# Substitutions in a minibinder against an actinomycete serine/threonine protein kinase

The starting design, an 81-residue minibinder, sat along a strand of its target, a serine/threonine protein kinase from Actinomycetes. Its second strand paired with the target through backbone hydrogen bonds, while its third helix lay across neighbouring hydrophobic and charged side chains. All structures and outcomes described here were computed, and none was tested experimentally.

Target sequence: MNFLKKALAVGCATAAALAVTPATGNAASSPIAACGGGSYHQIDSHKLGNVATVYLLYNGTTNCVVTWRTNPGNPIRLLAAIAKQKSSGSIGPYINDDDKYTTYAGPVKVDAPGTCIDWGGGVTLNGVWTVWYDGPSHCG

Starting design: EKEFMEKSFLEFVASFVKEKGIDDSPEEIDGPDFKIERLSKSSFSATFDPLAIGFKSEEEDKEFILRLLYFLRELVEKLNQ

Co-folded model of the target and the binder:
């Protein structure tokens, strides 16, 4: 009797694990969800024509960038990028996501307490790239 | 070759910005296969055809985009000094 109960629980967990959607970030339904949900909220954005929007989100500690397509579809190259400014004023290393996506690039994240960030994104359509950049900004 | 072309492109744009003395107004830097536009004191937009630049692989293309981000940061720093 007791061993049958354990067998059923193990079987259900295994089946649930196999039913998980692909382990890509494409499952997120919004920029907030892509950044991890919780207390993330949008603090800035920039439109790349009518093709995509670069979102900057913040949760009180972490800055997060997602570049979200206006019309998801066949994969196209997207860029999401962020870096924090050092106290010297020079830029730290970029953390970027540059790949082909159906819906969005990112999340890319930095913690920049008391300092500025650089942030940006890009989209390519039919072999032409558009990249947008802002920095130093959001200082503090 | 492609390293020379990439270097020449960014060097041309940097030298052009320095000589023009870009101010607070939006400004365009146009070439046959690229356009760089200042949108504010801290922001830029760049549009280009990577095939015309002569990249041979996706890895080189991604490396150029990273170098472009550093280049745009240098433009902002130059203009804010």
């Amino acid at each position: 009797m007791n061993f049958l109960k354990k067998a059923l629980a193990v079987g259900c967990a295994t089946a649930a694990a196999l039913a998980v959607t692909p382990a890509t970030g494409n499952a997120a339904s919004s920029p907030i969800a892509a950044c991890g949900g919780g207390s993330y909220h949008q603090i800035d954005s920039h439109k790349l024509g009518n093709v995509a929007t670069v979102y900057l989100l913040y949760n009180g500690t972490t800055n997060c960038v997602v570049t979200w397509r206006t019309n998801p579809g066949n994969p196209i190259r997207l860029l999401a990028a962020i870096a924090k400014q050092k106290s010297s004023g020079s830029i730290g290393p970029y953390i970027n996501d540059d790949d082909k996506y159906t819906t969005y690039a990112g999340p890319v994240k930095v913690d920049a307490p008391g300092t500025c960030i650089d942030w940006g994104g890009g989209v390519t359509l039919n072999g032409v790239w558009t990249v947008w950049y802002d920095g130093p900004s959001h200082c503090g | 070759e492609k390293e020379f072309m990439e270097k020449s492109f960014l060097e041309f744009v940097a030298s052009f910005v320095k000589e023009k003395g870009i101010d607070d107004s939006p400004e365009e830097i146009d070439g046959p296969d690229f356009k760089i536009e200042r949108l504010s004191k801290s922001s830029f937009s760049a549009t280009f055809d990577p095939l015309a630049i002569g990249f041979k692989s996706e890895e080189e293309d991604k490396e150029f985009i990273l170098r472009l981000l550093y280049f745009l940061r240098e433009l902002v720093e130059k203009l804010n000094q």

Binder F44, A46 and F48 paired with target Y133, V131 and W129, respectively. On the helix, I65, L68, L69, Y70 and L72 formed a hydrophobic face, flanked by salt bridges from D61 and R73. Each trial modified the baseline, the best design up to that point, and was compared with it.

## Trial 1: F44W/D61A/K62R

Binder F44 paired with target Y133, D61 touched target W129 and formed a salt bridge with R77, and K62 hydrogen-bonded to the backbone of target D98. The variant ranked far worse and could not be placed reliably. Losing the salt bridge may have contributed, although no substitution was tested alone.

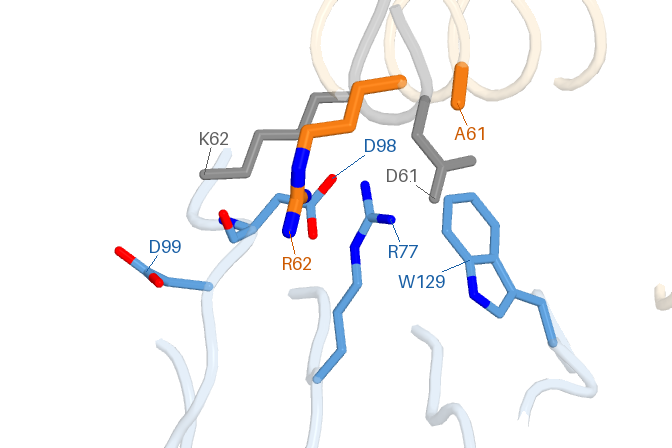
K62R and D61A overlaid on the baseline pose near target R77, D98, D99 and W129, with old side chains gray, new ones orange and target residues blue. Each close-up shows one of several predicted models, with close polar atoms joined by dashes; the discussion ignores those that don't recur across predictions.

## Trial 2: S42R/S43W

At the entrance to the binder's second strand, S42 hydrogen-bonded to target D134 and G135, and S43 rested against target W132 and D134. Replacing both was predicted to destabilize the complex greatly. No dependable binding geometry emerged, perhaps because these positions had little room for bulk.

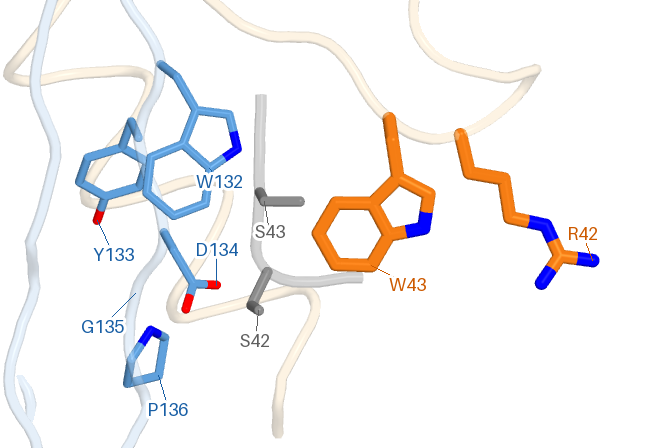
S42R and S43W overlaid on the baseline pose beside target W132 through P136.

## Trial 3: K62L/R73L

Binder K62 contacted target D98, while R73 formed a salt bridge with target D118 and also engaged G89, I91 and Y133. The double leucine variant ranked far worse, and its placement was uncertain. Leucine side chains offer neither charge nor hydrogen bonds, a plausible cost at either position.

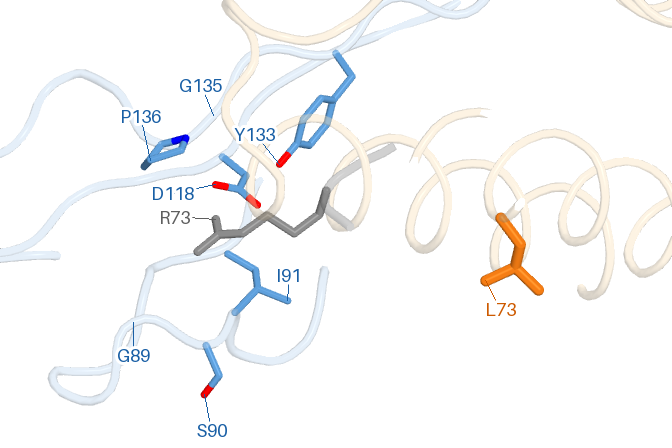
R73L overlaid on the baseline pose near target G89, I91, D118 and Y133.

## Trial 4: S42M/A46Y/K62E

Binder S42, A46 and K62 hydrogen-bonded to target D134, V131 and D98, respectively. The variant ranked far worse and lacked a reliable pose. Possible causes included crowding along the strand and repulsion between the new glutamate and target D98 and D99.

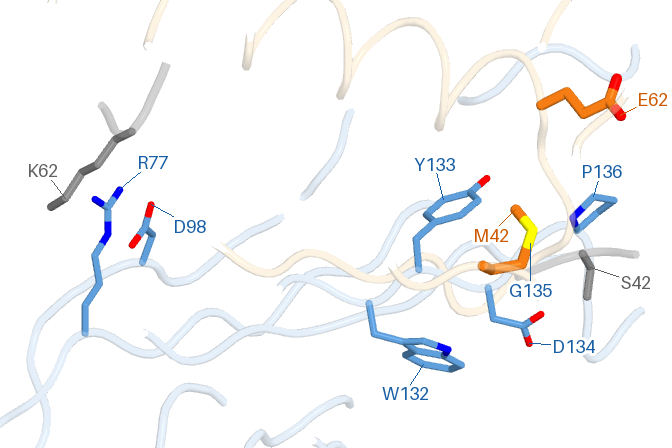
S42M and K62E overlaid on the baseline pose near target R77, D98, D134 and G135.

## Trial 5: L72F

On the binder helix, L72 lay against target Y133. Phenylalanine here was predicted to stabilize the complex greatly and was carried forward. F72 kept the same partner, while binder R73 lost its contact with that tyrosine. The broader aromatic ring probably fitted target Y133 better.

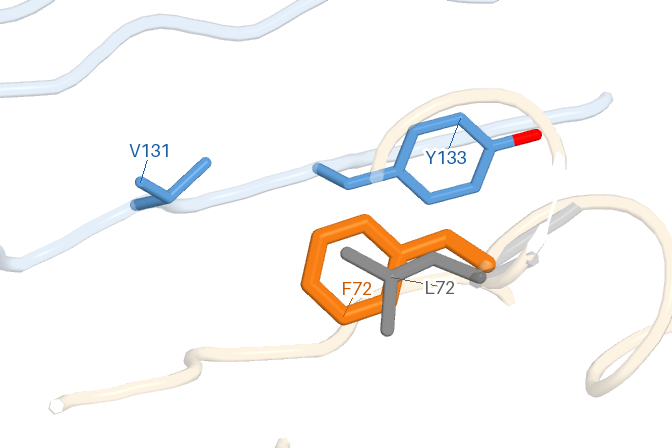
L72F beside target V131 and Y133.

## Trial 6: S45Q/D61E

Binder S45 only grazed target T130, V131 and W132, and D61 formed a salt bridge with target R77. The pair ranked better and entered the baseline. Q45 hydrogen-bonded to target H46 and lay against T130 and W132, while E61 kept the bridge and added a hydrogen bond to target W129. Elsewhere, binder D49 met target V128, and binder Y70 bonded to the backbone of target Y94. Longer reach may have helped at either substituted position.

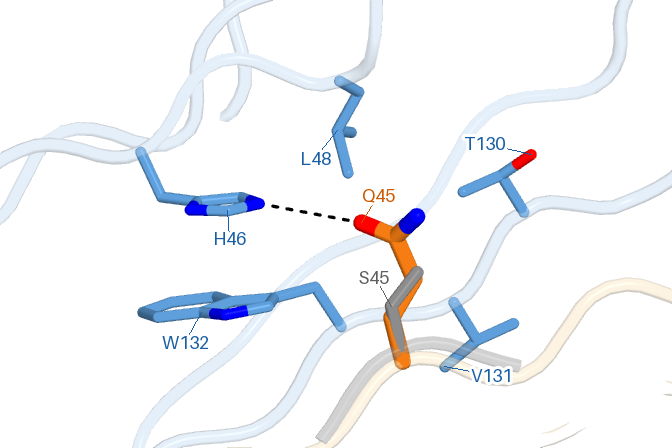
S45Q among target H46, L48, T130, V131 and W132.

## Trial 7: E61D/K62Q/E77D

Binder E61 engaged target R77 and W129, K62 now formed a salt bridge with target D99, and E77 had no consistent partner. The variant ranked far worse. D61 retained its bridge but lost the bond to target W129, and neutral Q62 held target D98 without bridging to D99. Either loss could have mattered.

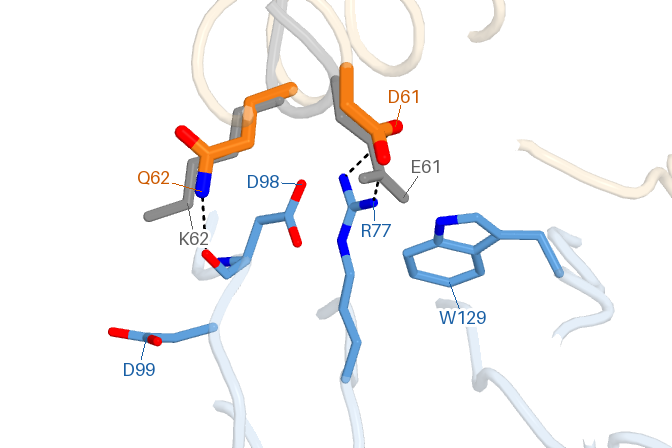
K62Q and E61D near target R77, D98, D99 and W129.

## Trial 8: F48L/F72W

Binder F48 paired with and leaned on target W129, while F72 touched target Y133. These substitutions were predicted to destabilize the complex greatly. Both positions kept their partners, but hydrogen bonds from binder Q45 and Y70 disappeared, suggesting that the altered side-chain sizes shifted the fit.

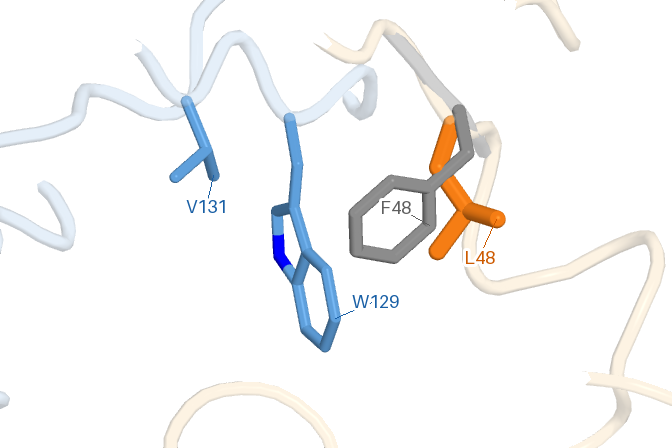
F48L beside target W129 and V131.

## Trial 9: L39Y/A46S/F48D

Binder L39, on the first strand, brushed target H46 and W132, while A46 and F48 paired with target V131 and W129. The variant ranked far worse, with no trustworthy placement. Polar and charged side chains probably suited this hydrophobic stretch poorly, although L39Y may also have contributed.

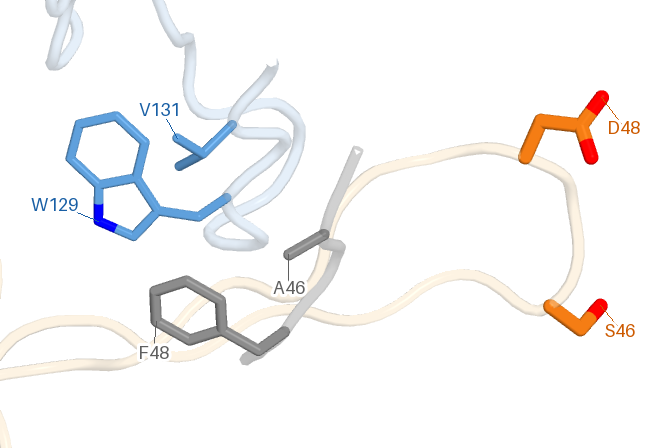
F48D and A46S overlaid on the baseline pose beside target W129 and V131.

## Trial 10: F72L

Binder F72 rested on target Y133. Restoring leucine ranked far worse. L72 still reached the tyrosine, but binder Q45 and D49 lost their links to target H46 and V128. This single substitution supported the inference that the ring seated the helix better.

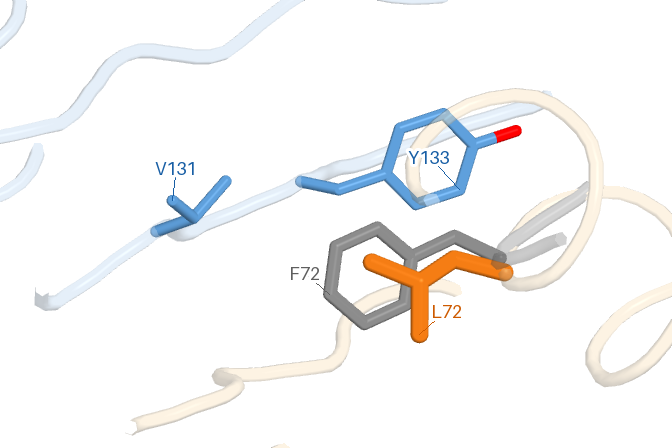
F72L beside target V131 and Y133.

## Trial 11: A46L

Binder A46 paired with target V131 through its backbone. Leucine was predicted to destabilize the complex. The pairing survived, while binder D49 left target V128 and binder R73 regained target Y133. These contacts offered no clear explanation, though leucine may have been too large.

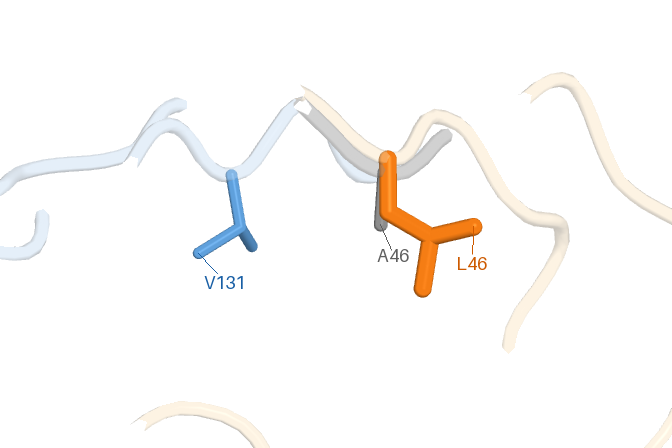
A46L beside target V131.

## Trial 12: Q45I/F72I/E77H

Binder Q45 engaged target H46, T130 and W132, F72 touched target Y133, and E77 made no lasting contact. The variant ranked far worse. I45 kept only target T130, I72 had no steady partner, and H77 merely skimmed target G89. Losses on both strand and helix likely contributed.

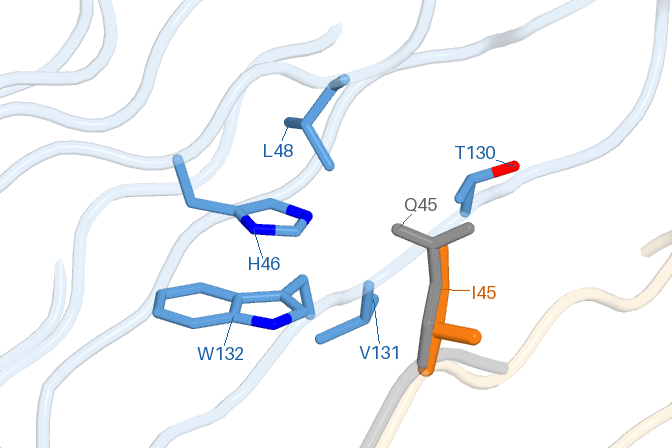
Q45I among target H46, L48, T130, V131 and W132.

## Trial 13: Y70E/F72L

Binder Y70 lay against target I91 and Y94, bonding to the latter's backbone, and F72 met target Y133. Removing both rings was predicted to destabilize the complex greatly. E70 scarcely reached target Y94, while L72 kept its partner. Since F72L alone had been very costly, the effect of Y70E remained unresolved.

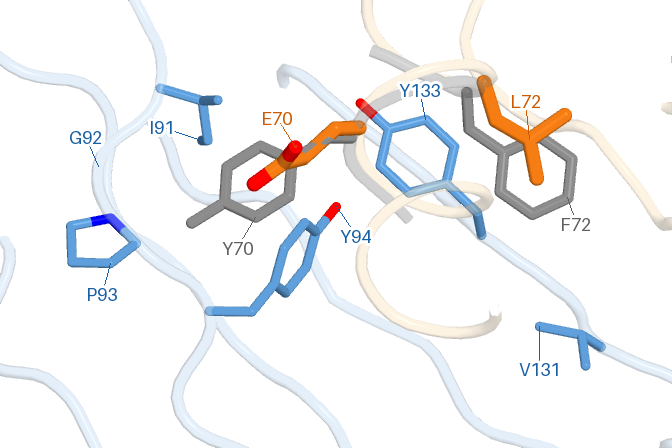
Y70E and F72L near target I91, Y94, V131 and Y133.

## Trial 14: K62H/L69F

Binder K62 engaged target D98 and D99, and L69 touched target Y94. The variant ranked about the same and was not retained. F69 spread across target L79, A81, Y94, G120, V131 and Y133, and H62 hydrogen-bonded to target N96 and D98. Losing the bridge to target D99 and the hydrogen bond from binder Y70 may have offset the added packing.

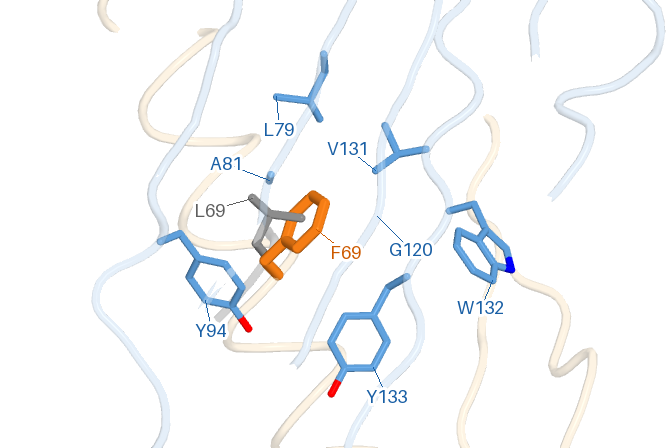
L69F among target L79, A81, Y94, G120, V131 and Y133.

## Trial 15: E61R

Binder E61 formed a salt bridge with target R77 and a hydrogen bond with target W129. The charge reversal ranked worse. R61 bridged to target D98 but sat beside the positive R77, and binder K62 lost its bridge to target D99. These costs apparently outweighed the gains, which included a bridge from binder E58 to target R77.

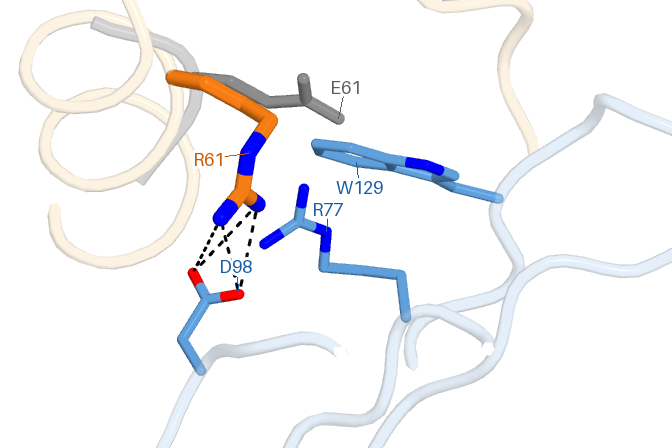
E61R near target R77, D98 and W129.

## Trial 16: F44I/P50L/F72D

Binder F44 and F72 both leaned on target Y133, and the loop residue P50 touched target W129. The variant ranked far worse. L50 gained a backbone bond to target G127, I44 kept only its backbone pairing, and D72 hydrogen-bonded to target Y133. Placing a carboxylate in the hydrophobic face was a likely, though unisolated, penalty.

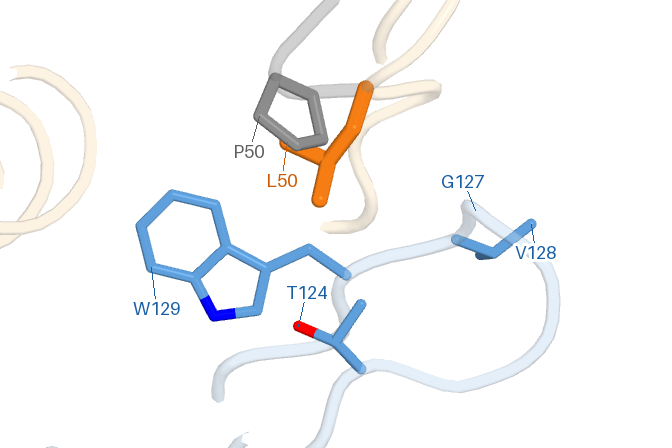
P50L near target T124, G127, V128 and W129.

## Trial 17: F44L/A46V/P50A

Binder F44, A46 and P50 contacted target Y133, V131 and W129, respectively. Together, the substitutions were predicted to stabilize the complex and were kept. L44 and V46 preserved the strand pairing, and A50 added a backbone bond to target G127. Binder E58 also bridged to target R77, and binder L69 reached target L79. Unlike proline, alanine has a backbone NH, which may have extended the pairing, but no single substitution could be credited.

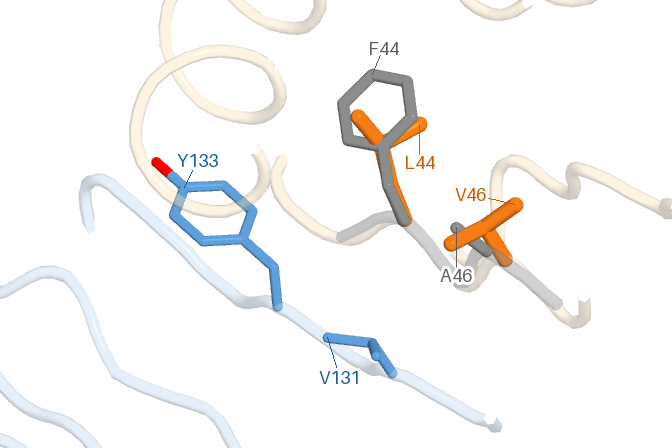
F44L and A46V beside target V131 and Y133.

## The design carrying F44L/S45Q/A46V/P50A/D61E/L72F

The highest-ranked design combined the substitutions of trials 5, 6 and 17. It ranked far better than the starting design, and its interface was predicted with confidence.

Final design: EKEFMEKSFLEFVASFVKEKGIDDSPEEIDGPDFKIERLSKSSLQVTFDALAIGFKSEEEEKEFILRLLYFFRELVEKLNQ

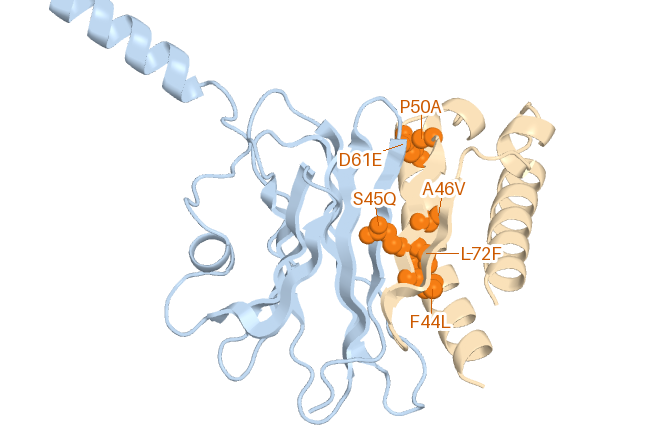
The final complex, with the target pale blue, the binder pale orange and side chains that differ from the start as orange spheres.

The predictions favored a binder strand paired along target G127 to G135, with serines at 42 and 43, hydrophobic residues at 44 and 48, and alanine or valine at 46. Glutamine at 45, reaching target H46, and alanine at 50 each belonged to a favorable combination.

On the binder helix, they favored a hydrophobic face at 65, 68, 69, 70 and 72, with the clearest preference being phenylalanine at 72 against target Y133. Around this face, binder E61 complemented target R77, binder K62 met target D98, and binder R73 complemented target D118.

The clearest choices to avoid were leucine at binder positions 46 or 72 and arginine at 61, each of which ranked worse alone. Bulk at 42 and 43, acids at 48 or 72, and removal of the flanking charges were suspect, though tested only in combinations. Additional contacts did not by themselves ensure a more stable predicted complex.